Scientist: The target is bacterial isopentenyl-diphosphate Delta-isomerase, and the binder is a nanobody.

Target sequence: MELWDIYNEERIKTGRSIVRGIEMERGDYHLIVHIAIINSKSQMLVQRRQTTKKGWPGKWDISVGGCVIKGERSKQAAQRELREELGINLCFEEKRADFTINFDGGFDDIYVIKGDYDLAELCLQESEVLAVKWIDVDEIMKMIDKDEFVPYPKSYIQLLFDTVIRPVYL

Starting nanobody: QVQLVESGGGLVQPGGSLRLSCAASGFSLRSSIMIWVRQAPGKGPEWIAYILGDRPSNRDDSTKGRFTISRDNAKNTLYLQMTSLKPEDTALYYCARFSIFFHDPIYRGPGTQVTVSS

Predicted complex (target, then binder):
Amino acid sequence: MELWDIYNEERIKTGRSIVRGIEMERGDYHLIVHIAIINSKSQMLVQRRQTTKKGWPGKWDISVGGCVIKGERSKQAAQRELREELGINLCFEEKRADFTINFDGGFDDIYVIKGDYDLAELCLQESEVLAVKWIDVDEIMKMIDKDEFVPYPKSYIQLLFDTVIRPVYL
Amino acid sequence: QVQLVESGGGLVQPGGSLRLSCAASGFSLRSSIMIWVRQAPGKGPEWIAYILGDRPSNRDDSTKGRFTISRDNAKNTLYLQMTSLKPEDTALYYCARFSIFFHDPIYRGPGTQVTVSS
Repeated sequence: MELWDIYNEERIKTGRSIVRGIEMERGDYHLIVHIAIINSKSQMLVQRRQTTKKGWPGKWDISVGGCVIKGERSKQAAQRELREELGINLCFEEKRADFTINFDGGFDDIYVIKGDYDLAELCLQESEVLAVKWIDVDEIMKMIDKDEFVPYPKSYIQLLFDTVIRPVYL
Repeated sequence: QVQLVESGGGLVQPGGSLRLSCAASGFSLRSSIMIWVRQAPGKGPEWIAYILGDRPSNRDDSTKGRFTISRDNAKNTLYLQMTSLKPEDTALYYCARFSIFFHDPIYRGPGTQVTVSS
């Protein structure tokens, strides 16, 4: 049973928690994290979501995503999800989210990580991740047009790459 | 108050047609990602089709060409037109609102039962 801390609109903990899967009340928010891993060749590590996932089953997605569970900070959840889904052990204590997306029902903290990883050495969580690969921004955009990738706004995908390629603007 | 209410299910013979409706209140369907999901007894949920903006997409190969998702923005209502129904289409059908960024359903309706049987 996974518990979430409930936040208000200002991202302040309310002191209440909720079991994942119970419908959130209007004005209650939770936290999620996403990680985009971009290598030295300007390619993103993308994952294919398992066909059994509740959301976007079988679609390609950015590197890692998951919920912040009760008692975790955003960076702790990011560290845990990266280890669980891909088997990558990376310390997040010196990291901050690169930006936050406000969505209905919550806050999504986005971490963009530079790294060169050998896909053959990853330990994939088979219940969550069907496959992984390295692809560049143009291929992601084509996959969105073909309905093969989670249909993120293309500007969001571009921003993820820009945090690595053009950091002087951020 | 956000609410999704499905209707239009029922008992239908093989080869028949049904049109499911999902009335939304408390938010605009126009600005939302909406999906139809079905769940048969003892099986996990199965995404049938979704609509993002004006672009419908049918996700399930077994229903492709037979089921069509659409939306009436003036009535704030989502539809699933089903044709050539088969016994294996028997399931609870519900609509759900998703965010691109959060991959669990934000809201879902209670569903409407479709039973395809002689």

Where is the site, numbering each chain sequentially rather than by an antibody scheme?

Colleague: The nanobody surrounds target Trp56, with CDR2 against target Asp147 and Pro151, and CDR3 reaching target Arg49, Phe103 and Tyr152. Every structure and outcome here comes from computation rather than experiment.

Scientist: In the first round, is binding lower or higher after Asp54Arg/His103Arg?

Colleague: Neither; it is predicted to be essentially the same, so the start remains the working design. Binder Arg103 gains a salt bridge to target Glu85 but sits near target Arg20, Arg49 and Lys53, so attraction and repulsion may cancel. Binder position 54 makes no lasting contact either way.

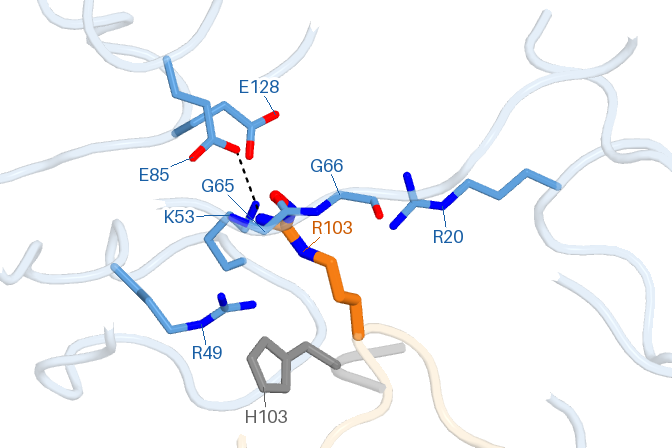
His103Arg, old side chain gray and new orange, with target Arg20, Arg49 and Glu85 in blue. Here and below, any dashes link polar atoms that lie close in one sampled model; the text follows the consensus of the predictions, so the two can differ.

Scientist: Would Tyr50Lys/His103Ser make a stronger or weaker binder?

Colleague: Far weaker, by prediction. It removes binder Tyr50 and His103, which both lean on target Trp56 and hydrogen-bond to target Asp147 and Arg49, respectively. The nanobody cannot be placed reliably, so its new contacts are unknown.

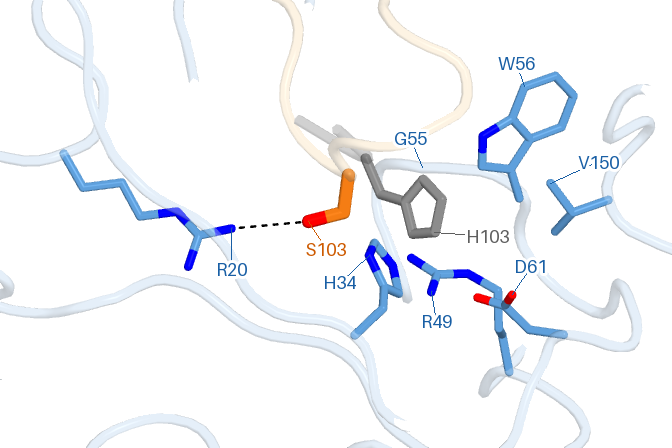
His103Ser, with target Arg49, Gly55 and Trp56.

Scientist: Arg97Lys/Ile106Phe: good idea or bad idea?

Colleague: Neither, really; modelled binding holds steady, and we leave it. Binder Lys97 keeps the salt bridge to target Asp104. Binder Phe106 rests against target Phe103 and Asp104, where isoleucine only grazed the surface, without evident benefit.

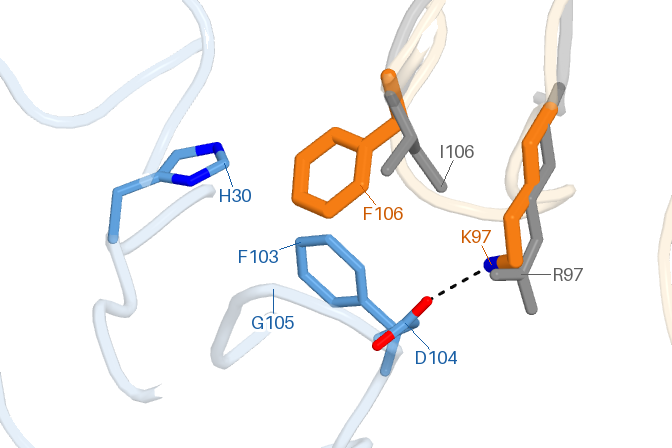
Arg97Lys/Ile106Phe, with target Phe103 and Asp104.

Scientist: Is binding lower or higher after Phe102Gln/Ile106Tyr?

Colleague: About the same in the prediction, so neither is kept. Binder position 102 loses target Trp4, His30 and Ile32, retaining Phe103, while binder Tyr106 meets target Asp104 and Gly105. Either these changes offset, or the lost packing matters little.

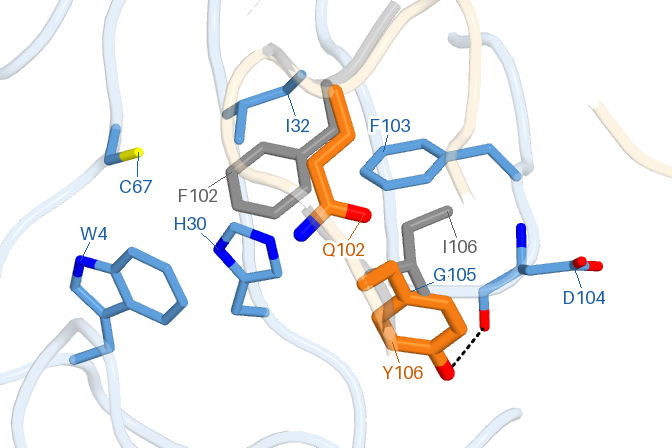
Phe102Gln/Ile106Tyr, with target Trp4, Phe103 and Asp104.

Scientist: Would you call Ile100Met/His103Trp stronger or weaker?

Colleague: Neither; computed binding is comparable, and the working design stands. Binder position 100 trades target Pro151 for Pro153. Binder Trp103 only brushes the target and loses histidine's hydrogen bonds, suggesting those contribute little.

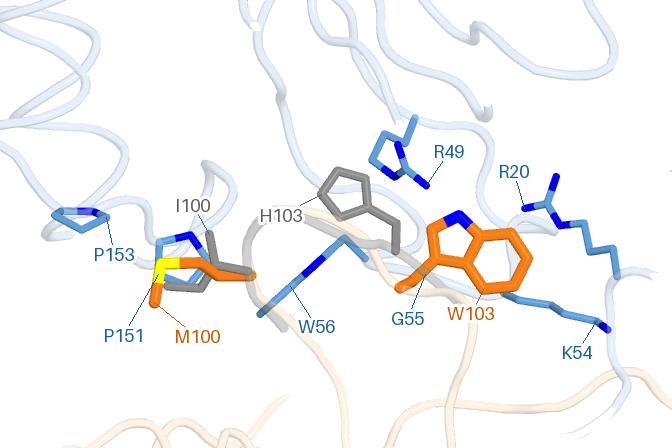
Ile100Met/His103Trp, with target Arg49, Trp56 and Pro153.

Scientist: Is Phe98Val/His103Lys a good or bad idea?

Colleague: Good; predicted affinity rises greatly, and this becomes the working design. Binder Lys103 stays beside target Arg49 but adds a salt bridge to target Asp61 and hydrogen bonds to His34 and Tyr152. Its slender chain plausibly delivers a charge where histidine cannot reach. Binder position 98 also shifts from target Gly55 to Trp56, so either edit may contribute.

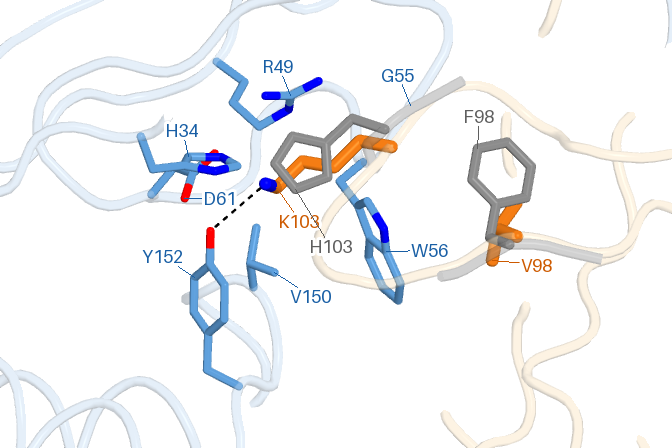
Phe98Val/His103Lys, with target Trp56, Asp61 and Tyr152.

Scientist: Does Lys103Ile/Tyr107Thr leave binding lower or higher?

Colleague: Much lower, as modelled. Binder Ile103 lies against target Arg20 and has no charge to offer target Asp61, a likely cause. Binder Thr107 also gives up tyrosine's contact with target Glu23.

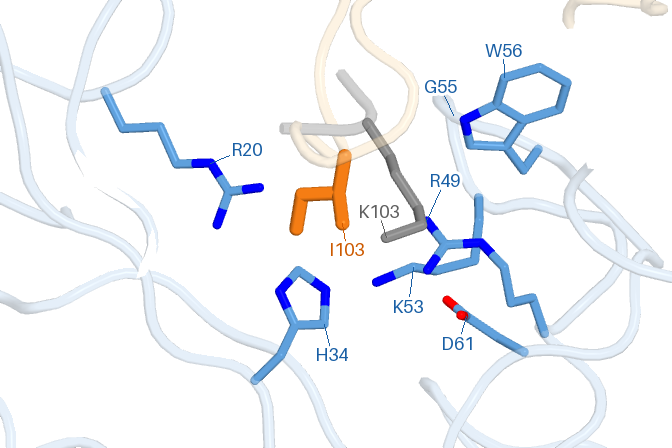
Lys103Ile, with target Arg20, His34 and Asp61.

Scientist: With Ile33Phe/Phe101Leu, is the binder stronger or weaker?

Colleague: It is predicted to be far weaker. Binder Phe33 keeps target Trp56 and adds Pro151, while binder Tyr50 loses packing against target Asp147 and Pro151, so the new ring may crowd it. Binder Leu101 meanwhile exchanges target Tyr156 for Phe103.

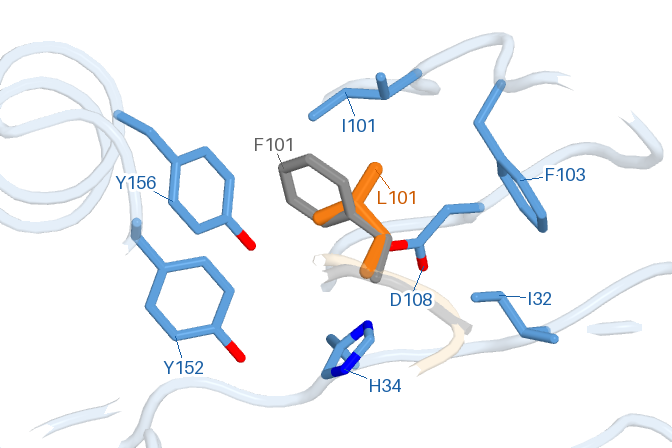
Phe101Leu, with target Ile101, Phe103 and Tyr156.

Scientist: Leu52Ile/Lys103His: good or bad for binding?

Colleague: Bad; computed binding drops. Binder position 52 still touches target Pro151, but binder His103 merely rests against target Arg49. Losing the bridge to target Asp61 probably outweighs a new one between binder Arg55 and target Asp147.

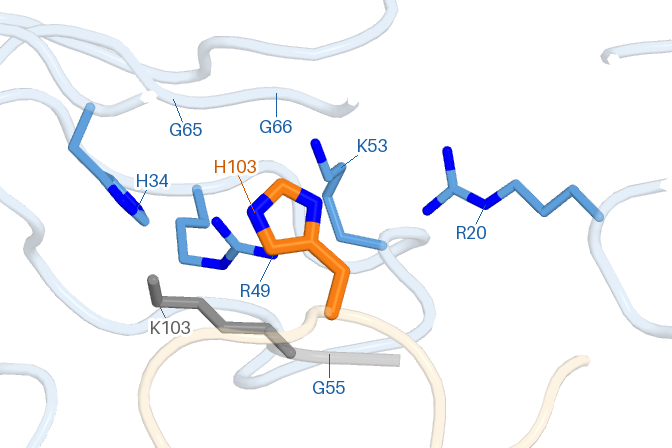
Lys103His, with target His34, Arg49 and Gly55.

Scientist: Is binding lower or higher after Ser99Gly/Phe101Leu?

Colleague: Higher, by prediction, and both edits join the working design. Binder Gly99 keeps the backbone hydrogen bond to target Trp56. Binder Leu101 holds target Ile101 and swaps Tyr152 and Tyr156 for Phe103, while binder Ile100 gains target Trp56 and Pro153. Smaller residues may help the loop settle. Leucine is evidently acceptable here, which casts suspicion on binder Phe33 in the earlier pairing.

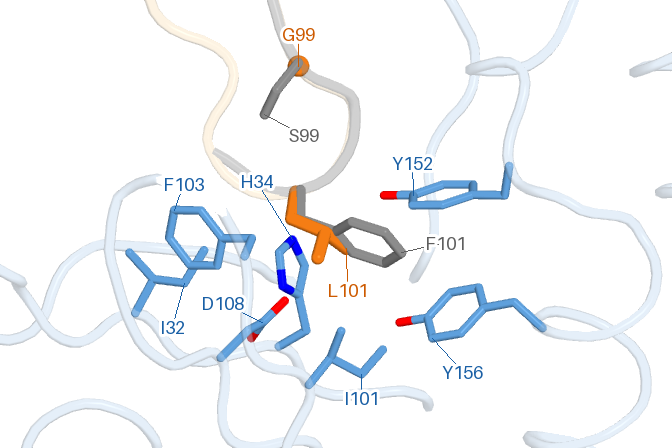
Ser99Gly/Phe101Leu, with target Ile101, Phe103 and Tyr152.

Scientist: Would Leu52Val/Pro105Asp be stronger or weaker?

Colleague: Stronger in the prediction, so both carry forward. Binder Val52 still meets target Pro151. Binder Asp105 has no stable partner, and binder Ile106 takes over proline's contact with target Lys54. Target Asp147 gains a salt bridge from binder Arg55 and a backbone hydrogen bond from Asn58, while losing its bond to binder Ser57. The benefit may therefore be indirect.

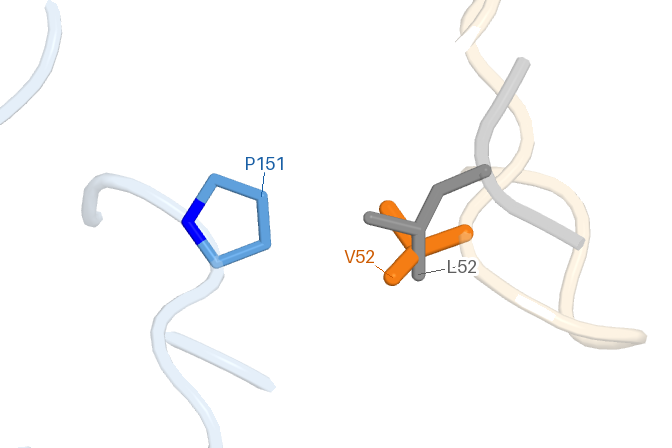
Leu52Val, with target Pro151.

Scientist: Arg55Phe/Ser57Glu: good idea or bad?

Colleague: Bad; expected binding falls. Neither new side chain engages the target, and target Asp147 loses its bonds to binder Arg55 and Asn58. Removing a positive charge and adding a negative one probably suits this acidic spot poorly.

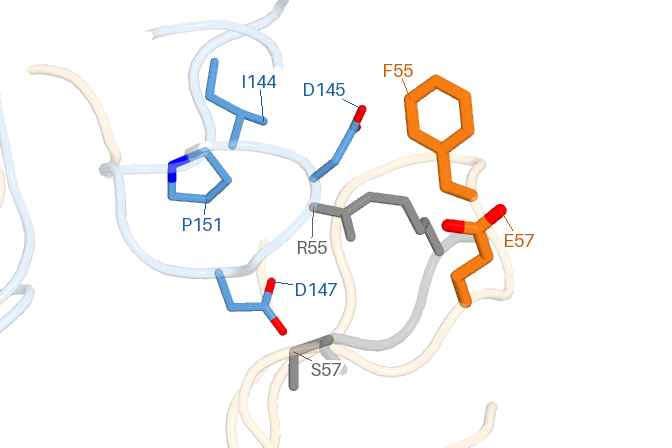
Arg55Phe/Ser57Glu, with target Asp145 and Asp147.

Scientist: After Gly99Val/Lys103Val, is binding lower or higher?

Colleague: Far lower, as computed. Binder Val103 touches target Lys54 and Gly55 but cannot replace lysine's bonds to target Asp61 and Tyr152. Binder Val99 meets target Phe103 and loses the backbone bond to target Trp56. Either loss could matter.

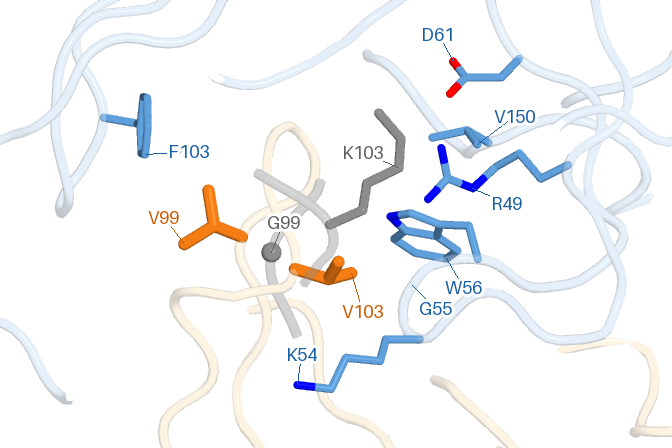
Gly99Val/Lys103Val, with target Trp56, Asp61 and Phe103.

Scientist: Does Asn58Arg/Phe102Asp give a stronger or weaker binder?

Colleague: Neither; predicted binding is comparable, so the working design stays. Binder Arg58 preserves the backbone bond to target Asp147. Binder Asp102 sheds much of the ring's packing but keeps target Phe103 and hydrogen-bonds to His30, which may compensate.

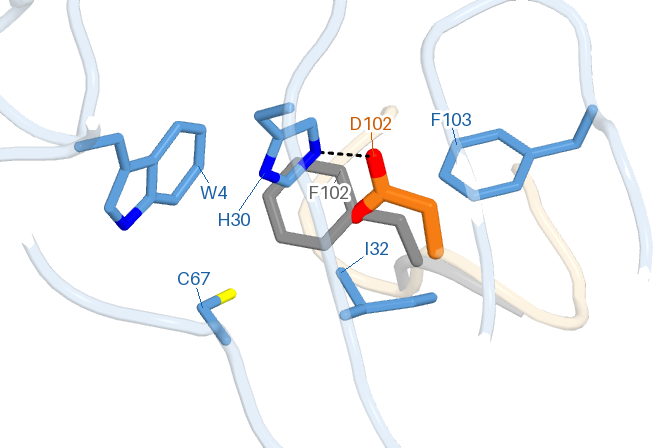
Phe102Asp, with target Trp4, His30 and Phe103.

Scientist: Is Ser57Arg/Gly99Met a good or bad idea?

Colleague: Bad; modelled binding drops. Binder Arg57 forms a salt bridge with target Asp147, which serine only skimmed, but binder Arg55 and Asn58 lose their bonds there, suggesting competition for one partner. Binder Met99 retains the backbone bond to target Trp56, though its bulk could disturb the loop.

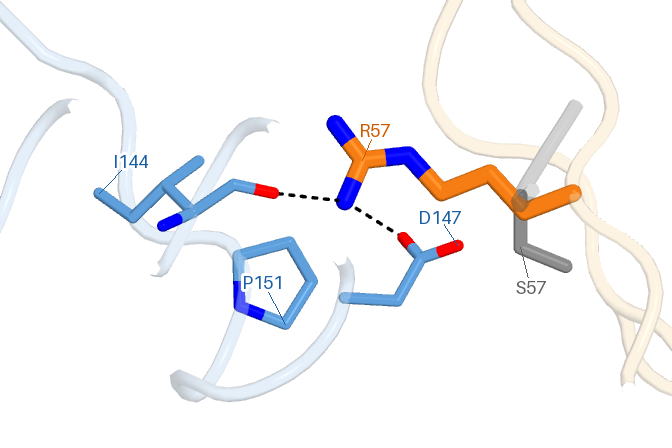
Ser57Arg, with target Ile144 and Asp147.

Scientist: Is binding lower or higher with Tyr50Arg/Ile106Thr?

Colleague: It is predicted to be much lower. Binder Arg50 gains a salt bridge to target Asp147, but loses target Pro151 and sits near the positive target Lys59. Binder Trp47 comes away from target Gly55, Trp56 and Pro57, and binder position 106 from target Lys54. Repulsion and lost packing may both contribute.

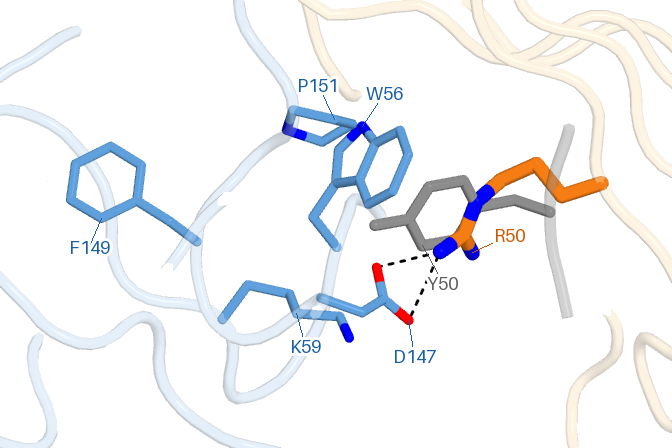
Tyr50Arg, with target Trp56, Lys59 and Asp147.

Scientist: Would Tyr50Asn/Phe102Tyr be stronger or weaker?

Colleague: Neither; computed binding is similar, and the edits are not kept. Binder Asn50 loses tyrosine's packing but still hydrogen-bonds to target Asp147, which may suffice. Binder Tyr102 keeps phenylalanine's partners except target Ile32, and binder Arg55 switches from target Asp147 to Asp145.

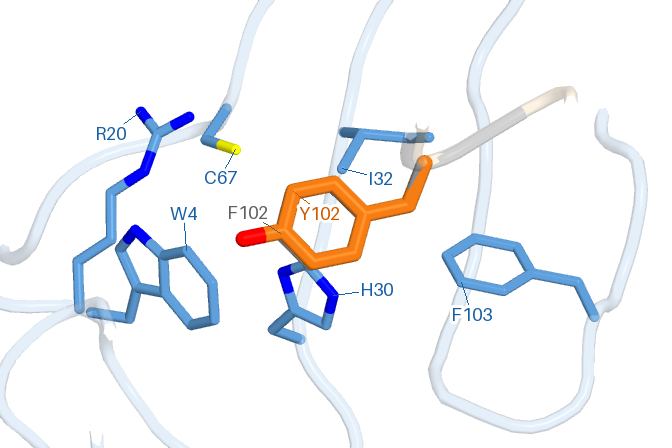
Phe102Tyr, with target Trp4, His30 and Phe103.

Scientist: Which design comes out best overall?

Colleague: The one carrying Leu52Val/Phe98Val/Ser99Gly/Phe101Leu/His103Lys/Pro105Asp. Its interface is modelled with confidence, and it is predicted to bind far better than the start.

Final sequence: QVQLVESGGGLVQPGGSLRLSCAASGFSLRSSIMIWVRQAPGKGPEWIAYIVGDRPSNRDDSTKGRFTISRDNAKNTLYLQMTSLKPEDTALYYCARVGILFKDDIYRGPGTQVTVSS

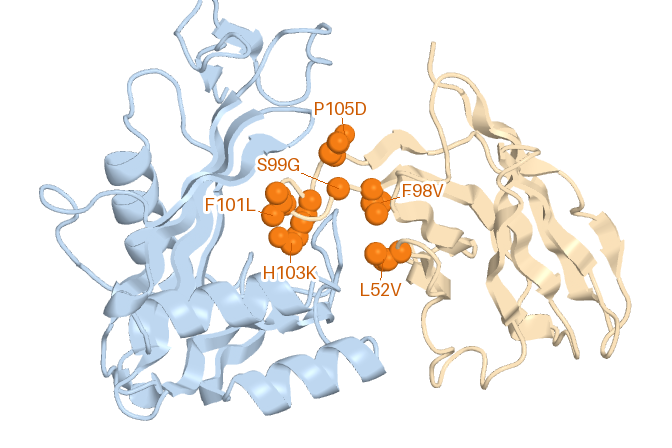
The final complex, target pale blue and binder pale orange, with side chains changed from the start as orange spheres.

Scientist: So what does this target want from a binder?

Colleague: Every round pairs its edits, so individual roles are inferred. The predictions most clearly favor lysine at binder position 103, reaching target Asp61 and Tyr152. Every pair that replaces it fares worse, and pairs containing arginine or tryptophan only match the original histidine.

They also favor enclosing target Trp56 with binder Ile33, Trp47, Tyr50 and Val98, plus a backbone hydrogen bond from a small residue at binder position 99. Modest aliphatic side chains at binder positions 52, 100 and 101 cover target Pro151, Tyr152, Ile101 and Phe103. Target Asp147 appears best served by a neutral hydrogen-bonding side chain at binder position 50, with binder Arg55 nearby. Binder position 102 seems permissive despite its broad packing.

The predictions argue against a positive charge at binder position 50, extra bulk at 33 or 99, a charged side chain at 57, and a branched hydrophobic one at 103. A new salt bridge is not favored when it comes at the expense of the neighbors' contacts.